Engineer: The target is a FAS1-like dehydratase domain-containing protein from Bacillaceae.
Target sequence: MTQLLEGRRSEVVDITVTEQMVRDYLEVIGADMEQLHIPVTMPFIFWHKLETPWLHNAGTLVHGEQAFMTHVPLSIGSTYQCHVEVKRARTKGSMQFLEHVLEVKDGDQLMCESISTIIVIGGGSK
Starting nanobody, numbered straight along its chain: QVQLVESVGGLVQPGDSLRLSCAASGPLFFIPLMAWFRQVPGKEREFVSHISFDGETNYADSVEGRFTISRDSAKRTVYLQMNTLAPEDTAAYYCAAQYFSQRSYEDFSYYQSWGQGTLVTVSS

The two are predicted to dock like this:
Amino acid sequence: MTQLLEGRRSEVVDITVTEQMVRDYLEVIGADMEQLHIPVTMPFIFWHKLETPWLHNAGTLVHGEQAFMTHVPLSIGSTYQCHVEVKRARTKGSMQFLEHVLEVKDGDQLMCESISTIIVIGGGSK
Amino acid sequence: QVQLVESVGGLVQPGDSLRLSCAASGPLFFIPLMAWFRQVPGKEREFVSHISFDGETNYADSVEGRFTISRDSAKRTVYLQMNTLAPEDTAAYYCAAQYFSQRSYEDFSYYQSWGQGTLVTVSS
């Protein structure tokens, strides 16, 4: 029976956006480092601090579409509550299309979102 | 999708040093955790070392103090400096990458991309 993954979510983790974290990210994307800023794409790397066990041993994973939404810009030095959730899941043949939304929050304020479609090929069980 | 290309390994003598490299490519918006595993025929793949997006490193007990993992400033090439090599270090060495969670670095089942492996032989 194929496991329904829609609604799966990580624990909420507090993530502090440090100056070093920003410097490291800017270096990787080749951006100007003279005046530090948080690129709109940076929230994706907060996933590194989260656990998404439903992707563990899930089969072949392909990173599909990626989008970012910024509602309120992040600040260097600030701490945010972050988690990722599978907002939509659909199955087509042997593939599962899982829309993951990583939310970055300050209390009740949604700051930004990283929206990742992960395609799982050949995974699952009866 | 991260693609991994490993350097050529080699045949060396006990006590020699060897440096492996692994070049990774992928979307510009993430920094993968990069790791080295090794495998001796008839055994499971064994964790050797990793470097996370934020520069954290860890080593298997069997290599700590002798091996050093590092990466270039662009975070796209990872290196494994292997010093004081011994016959028991003979194995196929694999580069691997995690894109998402980076908290289960010793568990090979969490890695999404793998190199084809490179043979390191330390004569006995």
Which rules apply to the answers?

Analyst: Every structure and every verdict here is computed: mutants are ranked by predicted interface scores, not by measured affinities.

Engineer: The first mutant changes four residues: leucine 33 to aspartate in CDR1, and phenylalanine 100 to asparagine, glutamine 102 to glycine and tyrosine 110 to phenylalanine in CDR3. How does it compare with the start?

Analyst: It is expected to be a much weaker binder, so the start remains the current lead. There, the nanobody's Phe100 packs against target Phe44, Trp47 and Ile118, Gln102 hydrogen-bonds to target His48, and Tyr110 rests on target His56. Leu33 has no steady contact. In the mutant, the model finds no reliable placement for the nanobody, so no new contacts can be read. Polar asparagine probably suits the greasy site of Phe100 poorly, but the four mutations can't be separated.

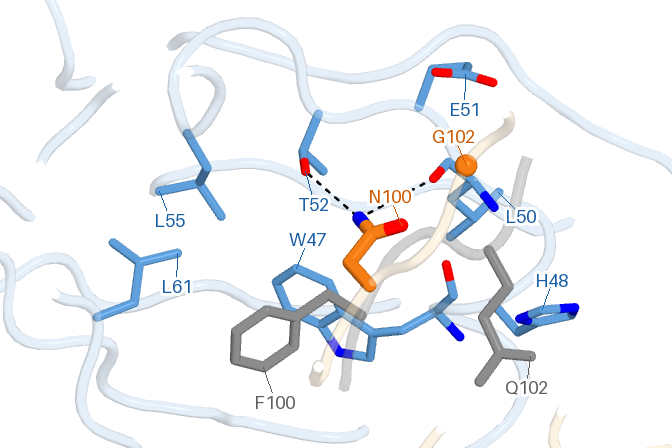
Phenylalanine 100 to asparagine and glutamine 102 to glycine, near target Trp47, His48 and Leu55; old side chains are gray, new ones orange and target residues blue. Only one of the repeated predictions is pictured each time, with dashes for its possible hydrogen bonds; only those that persist from model to model count as bonds in the text.

Engineer: Next, phenylalanine 30 to leucine in CDR1 and tyrosine 99 to phenylalanine in CDR3. What happens?

Analyst: The pair is a better predicted binder and becomes the current lead. Phe30 packs on target Phe44; Leu30 keeps that contact and adds target His63. At 99, the backbone hydrogen bond to target His48 disappears, and Phe99 only grazes Phe44 and His48. Phe29 also loses a backbone hydrogen bond to target Tyr25. The gain may come from the smaller Leu30 settling well beside Phe44, though the two mutations aren't tested apart.

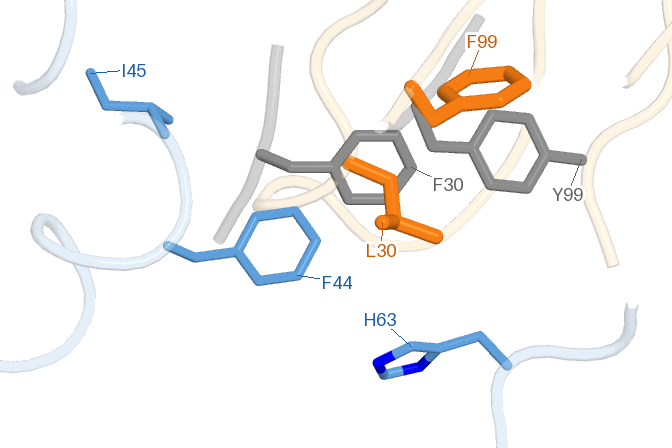
Phenylalanine 30 to leucine and tyrosine 99 to phenylalanine, near target Phe44, Ile45 and His63.

Engineer: On that lead, serine 101 to glycine, in the middle of CDR3?

Analyst: Predicted affinity decreases, and the current lead stays. The Ser101 side chain hydrogen-bonds to the backbone of target Leu50. Glycine has no side chain to do this, and is left with only light touches on the target. The neighbouring Phe100 also loses its backbone pairing with target His48, while framework Ser73 gains packing on target Glu27. The lost hydrogen bonds plausibly outweigh that gain.

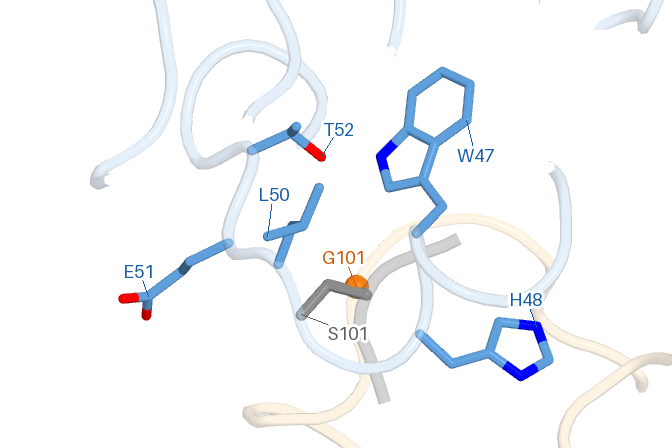
Serine 101 to glycine, near target Trp47, His48, Leu50, Glu51 and Thr52.

Engineer: And leucine 28 to isoleucine in CDR1, together with phenylalanine 100 to proline in CDR3?

Analyst: This mutant is inferior by the score and is not carried forward. Isoleucine 28 still packs on target Ile29, as leucine does. Pro100 keeps Trp47 and Ile118 of the target and reaches Leu55, but gives up Phe44 and the backbone pairing with His48. Hydrogen bonds from Ile31 and Ser101 go as well. Proline is smaller and not aromatic, so it probably fills this greasy site less well; still, the two mutations arrive together.

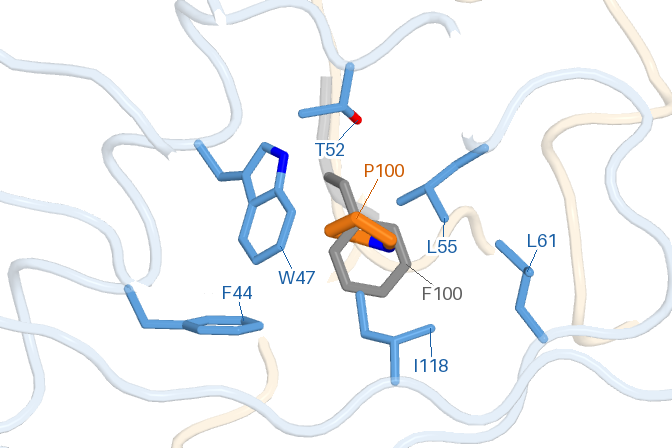
Phenylalanine 100 to proline, near target Phe44, Trp47, Leu55 and Ile118.

Engineer: Now four at once: leucine 28 to proline, isoleucine 31 to tyrosine and leucine 33 to proline in CDR1, plus tyrosine 110 to arginine in CDR3. Does the prediction move?

Analyst: Yes, this mutant is superior by the score and is the new current lead. Pro28 packs on target Val28 as well as Ile29. Tyr31 trades target Tyr25 for Ile45, while keeping Val28 and its backbone hydrogen bond to His48. Pro33 now packs on His48, where Leu33 had no steady contact. Arg110 keeps its contacts with His56 and adds a salt bridge to target Glu51, a sensible match of opposite charges. Which mutation matters most is not yet clear.

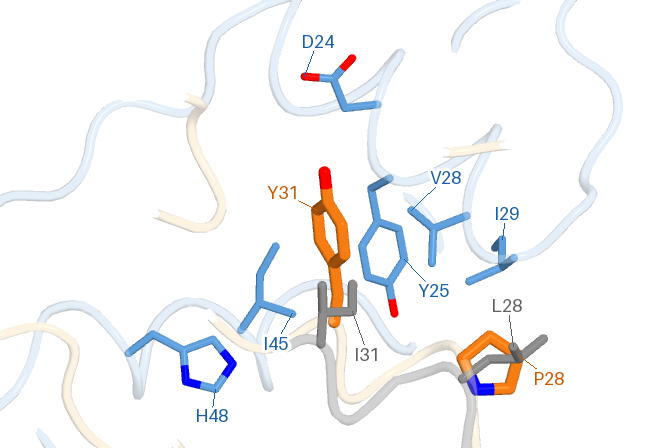
Leucine 28 to proline and isoleucine 31 to tyrosine, near target Val28, Ile29, Ile45 and His48.

Engineer: From here, tyrosine 31 to isoleucine, phenylalanine 100 to asparagine, arginine 110 to tyrosine and tyrosine 111 to glycine?

Analyst: Predicted affinity decreases sharply, and the lead is unchanged. In that lead, Phe100 packs among target Phe44, Trp47, Leu55, Leu61 and Ile118, Tyr31 covers Val28 and Ile45, and Arg110 pairs with Glu51. Tyr111 has no steady contact. The mutant's placement on the target is too uncertain to interpret. Losing the large aromatic Phe100 is one plausible cause, but not an isolated one.

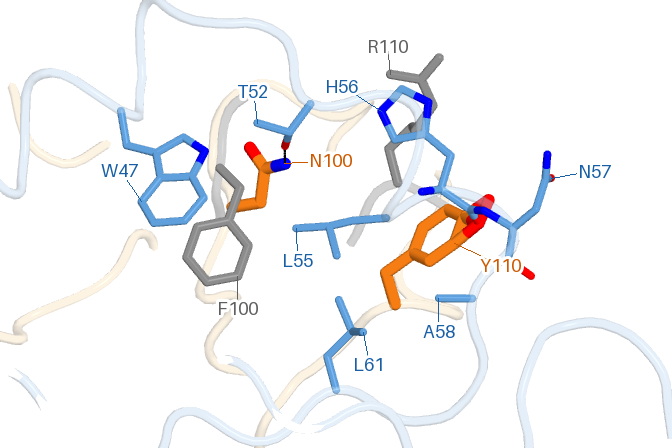
Phenylalanine 100 to asparagine and arginine 110 to tyrosine, near target Trp47, Leu55, His56 and Leu61.

Engineer: Take proline 33 back to leucine, alone. What does the prediction say?

Analyst: It is predicted to bind much worse, so proline stays in the lead. Pro33 packs on target His48, and Leu33 has no steady contact. Pro28 loses Val28, Leu30 loses its backbone hydrogen bond to His48, and Phe53 loses Lys49. New packing by Phe29, Ser73 and Gln112 doesn't compensate. Proline's rigidity may help hold CDR1 in shape. As a single mutation, this ties the loss to position 33.

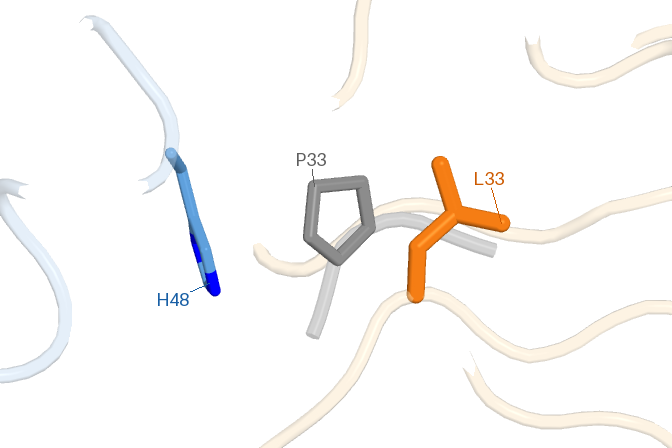
Proline 33 to leucine, near target His48.

Engineer: In CDR2, phenylalanine 53 to leucine?

Analyst: This is a poorer predicted binder, by a plain rather than a large margin, and the lead holds. Phe53 packs on target Met21, Ile45, His48 and Lys49; Leu53 keeps only His48. Framework Arg76 gains packing on target Val28. The smaller, non-aromatic side chain probably covers too little of this patch.

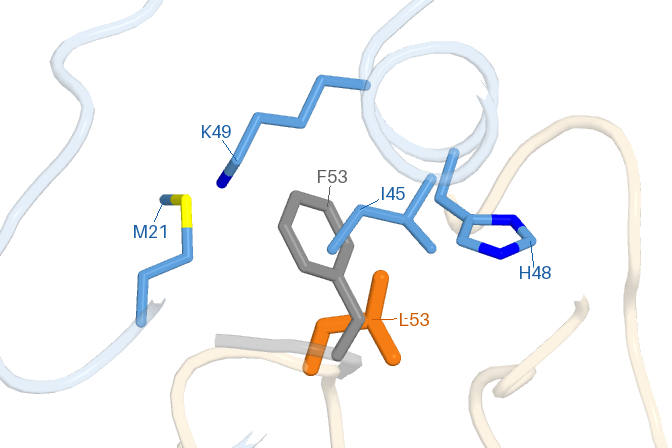
Phenylalanine 53 to leucine, near target Met21, Ile45, His48 and Lys49.

Engineer: What about tyrosine 31 to aspartate with phenylalanine 100 to asparagine?

Analyst: The pair is expected to be a far weaker binder, and the lead stands. Again there is no dependable placement, so only the old contacts are informative: Tyr31 on target Val28 and Ile45, Phe100 in its greasy pocket. Aspartate would bring a charge to a mostly hydrophobic spot, a likely mismatch, though the mutations' shares can't be told apart.

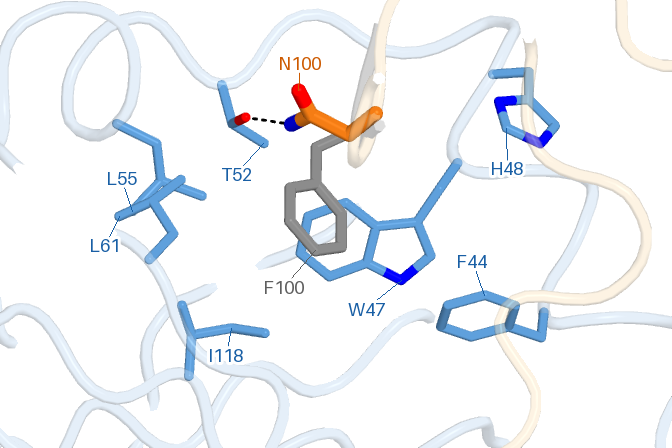
Phenylalanine 100 to asparagine, near target Phe44, Trp47, Leu61 and Ile118.

Engineer: And phenylalanine 29 to leucine, tyrosine 31 to glycine, phenylalanine 53 to leucine and phenylalanine 100 to arginine?

Analyst: By the score it is greatly inferior, and nothing is carried forward. Four aromatic side chains go at once. Among them, Phe29 packs on target Phe44, His63, Gln66 and Phe68. The model can't place this mutant with confidence either. Charged Arg100 is a doubtful fit among Phe44, Trp47 and Ile118, but the blame stays shared.

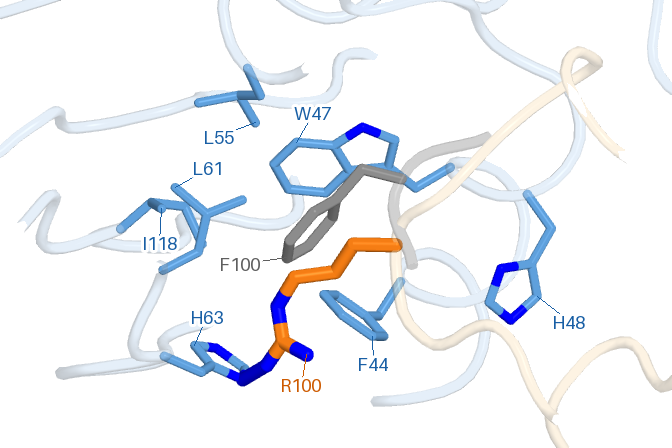
Phenylalanine 100 to arginine, near target Phe44, Trp47, Leu61 and Ile118.

Engineer: Two in CDR1: tyrosine 31 to glycine and proline 33 to isoleucine?

Analyst: Predicted affinity falls by a large margin; the lead remains. Neither new residue makes a steady contact, so Tyr31's hold on target Val28 and Ile45 goes, as does Pro33's packing on His48. Phe29 also lets go of Gln66 and Phe68. Phe53 and Phe100 pick up some contacts, evidently not enough. Glycine simply has no side chain to replace tyrosine's.

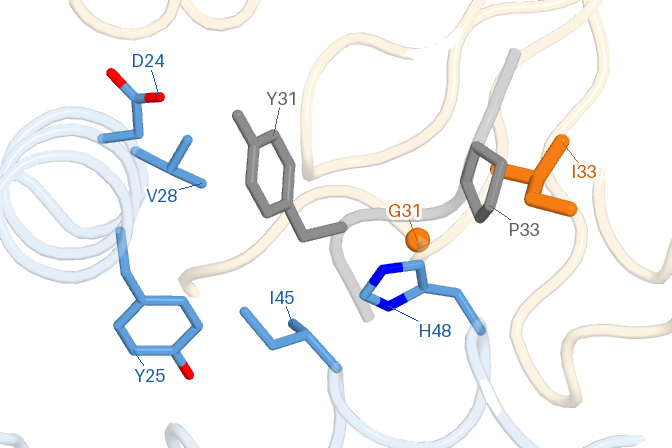
Tyrosine 31 to glycine and proline 33 to isoleucine, near target Val28, Ile45 and His48.

Engineer: Then proline 28 to aspartate, phenylalanine 53 to methionine, arginine 103 to leucine and arginine 110 to threonine?

Analyst: It is predicted to bind worse, though not drastically, and the lead is kept. Asp28 loses target Val28, Met53 loses His48, and Thr110 loses both the salt bridge to Glu51 and the hydrogen bond to His56. Leu103 still packs on Glu51 and adds His56. Removing two positive charges near Glu51 probably hurts, but no single mutation can be blamed.

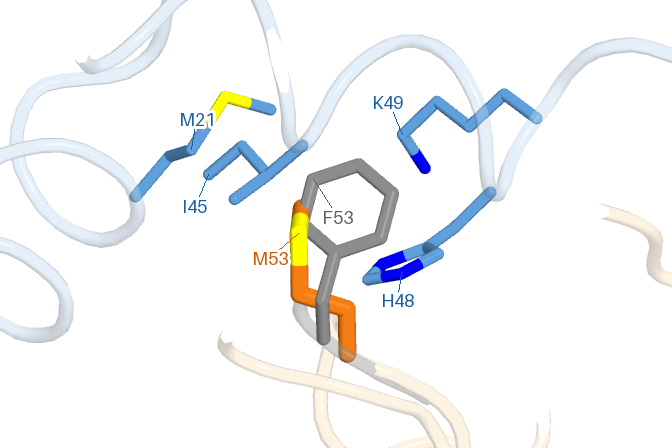
Phenylalanine 53 to methionine, near target Met21, Ile45, His48 and Lys49.

Engineer: Phenylalanine 29 to tryptophan and proline 32 to histidine, both in CDR1?

Analyst: This pair is a much poorer predicted binder, leaving the lead in place. Trp29 keeps target Phe44, His63 and Gln66 but loses Phe68. Residue 32 makes only light contact with His48 before and after. Pro28 and Leu30 each lose a contact too. Tryptophan may be too bulky here, but the histidine could equally be responsible.

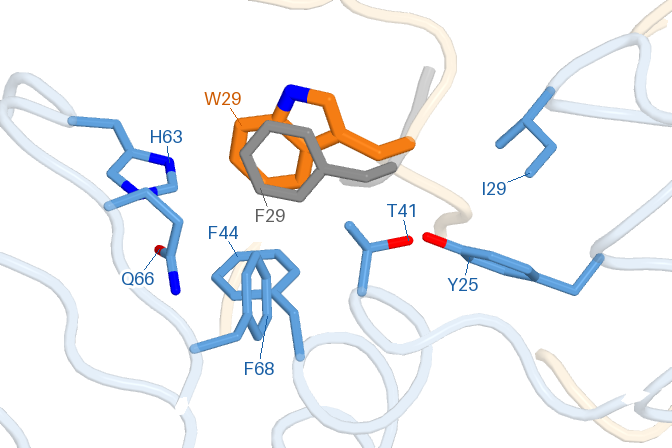
Phenylalanine 29 to tryptophan, near target Phe44, His63, Gln66 and Phe68.

Engineer: Phenylalanine 53 to tyrosine, with glutamine 102 to isoleucine?

Analyst: Expect a far weaker binder, on the prediction; the lead doesn't change. Tyr53 keeps all four of Phe53's contacts. Gln102, however, loses its backbone pairing with target His48 and its packing there, and Ile102 packs on His56 instead. The visible losses point to position 102, without proving it.

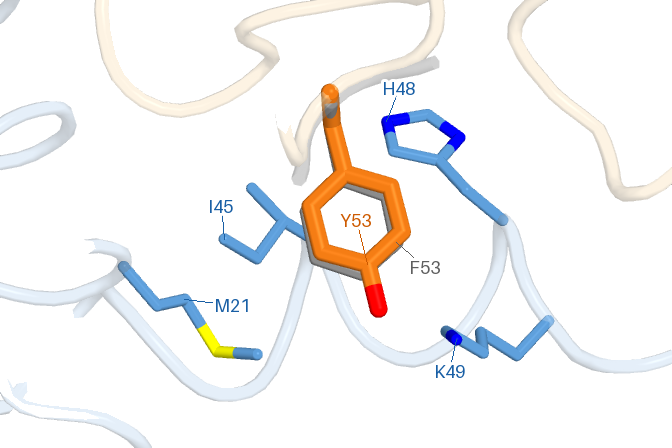
Phenylalanine 53 to tyrosine, near target Met21, Ile45, His48 and Lys49.

Engineer: Proline 32 to lysine and aspartate 54 to glutamate?

Analyst: The score drops a long way, so this mutant is predicted to bind much worse and is set aside. Glu54 preserves the salt bridge to target Lys49, as its matching charge allows. Lys32 has no steady contact. Nearby, Leu30 loses its backbone hydrogen bond to His48, Tyr31 loses Ile45 and Phe53 loses Met21. The contacts don't show which mutation causes this.

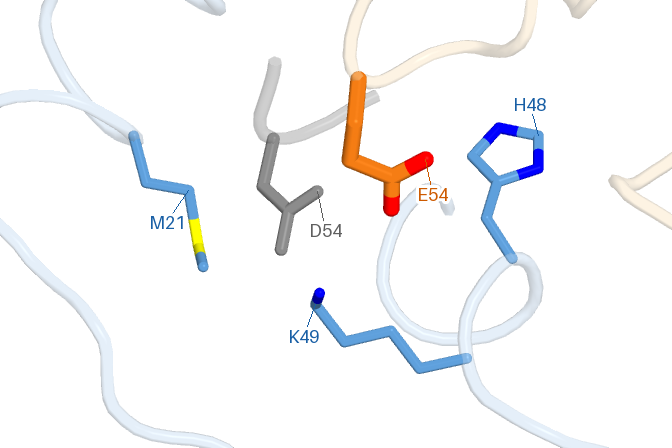
Aspartate 54 to glutamate, near target Met21, His48 and Lys49.

Engineer: Now tyrosine 31 to isoleucine on its own?

Analyst: Alone, it is expected to be a much weaker binder, and tyrosine remains in the lead. Ile31 still packs on target Val28 but loses Ile45 and the backbone hydrogen bond to His48. Leu30 loses its own bond to His48, and Phe100 loses Phe44. The larger aromatic ring probably spans this patch better. Here the drop does trace to position 31.

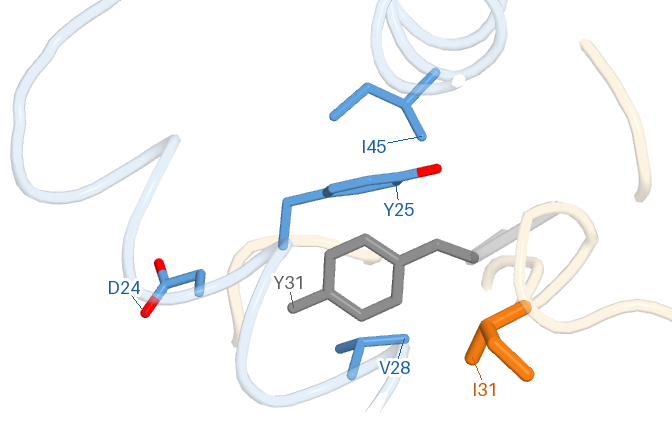
Tyrosine 31 to isoleucine, near target Asp24, Tyr25, Val28 and Ile45.

Engineer: Serine 101 to glycine again, this time on the present lead?

Analyst: In this setting it is a better predicted binder and takes over as the current lead. Ser101's side-chain hydrogen bonds to Glu51 and the backbone of Leu50 go, but Gly101's backbone now bonds to target Thr52 and His56. Phe100 gains His63, and Arg103 gains packing on Lys49 and a hydrogen bond to its backbone. On the earlier lead, glycine gained no such bonds, which may explain the opposite result.

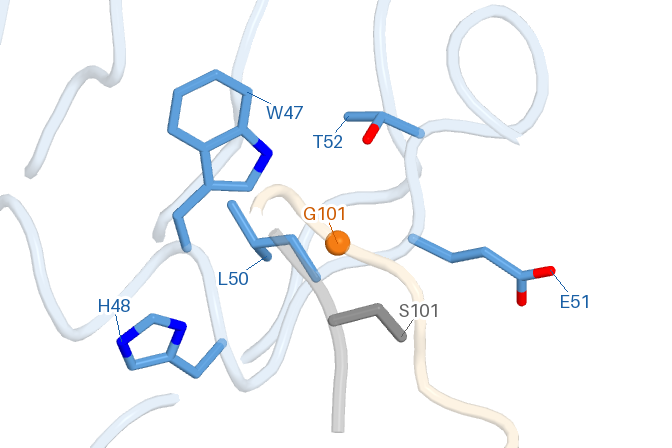
Serine 101 to glycine, near target Trp47, His48, Leu50, Glu51 and Thr52.

Engineer: And leucine 30 to phenylalanine with proline 32 to alanine?

Analyst: The double mutant is far inferior by the score, so the lead survives. Phe30 packs on target Phe44 and His63, but the backbone hydrogen bond to His48 is gone, and Phe29 loses Phe68. Ala32 touches His48 as lightly as proline does. These modest losses don't fully explain so large a drop.

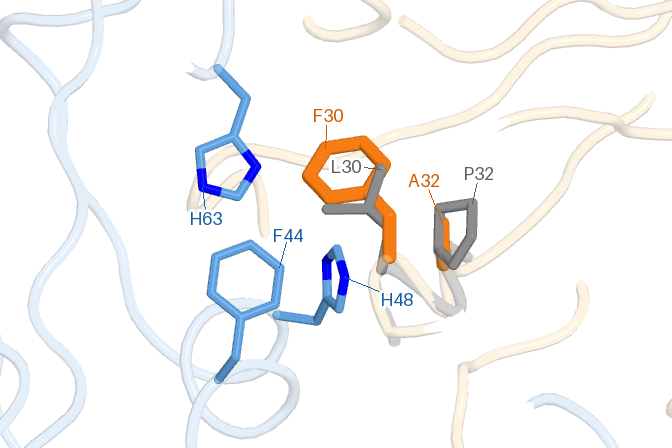
Leucine 30 to phenylalanine and proline 32 to alanine, near target Phe44, His48 and His63.

Engineer: Which design is best overall?

Analyst: The one carrying glycine 101 on top of the leads before it, predicted to bind far better than the start.
Final sequence: QVQLVESVGGLVQPGDSLRLSCAASGPPFLYPPMAWFRQVPGKEREFVSHISFDGETNYADSVEGRFTISRDSAKRTVYLQMNTLAPEDTAAYYCAAQFFGQRSYEDFSRYQSWGQGTLVTVSS

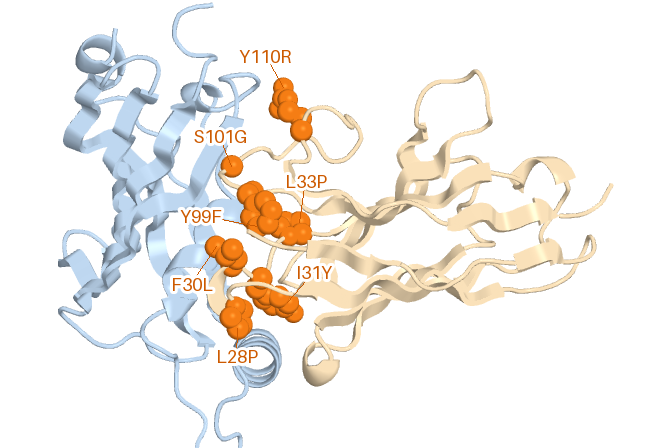
The whole final complex, with the target in pale blue, the nanobody in pale orange and the side chains that differ from the start as orange spheres.

Engineer: What does this target want from a binder?

Analyst: The predictions favor large hydrophobic side chains at three nanobody positions. Phe100 fills the site lined by target Phe44, Trp47, Leu61 and Ile118; asparagine, arginine and proline all score worse there, though always alongside other mutations. Phe29 covers Phe44 and Phe68, with the same caveat. Phe53 covers Met21, Ile45 and His48, and leucine alone is worse.

CDR1 also favors Tyr31 and Pro33, both supported by single mutations. Leu30 fits beside Phe44, and Pro32 is best left alone, though its changes never come singly. Around the rim, charge matching makes sense: Asp54 with target Lys49, and arginines at 103 and 110 near Glu51. Gln102's pairing with His48 looks worth keeping.

Avoid polar or charged residues in the greasy sites and shrinking the aromatics. Glycine 101 helps only in the later setting, so a mutation that fails on one lead can merit another look on the next.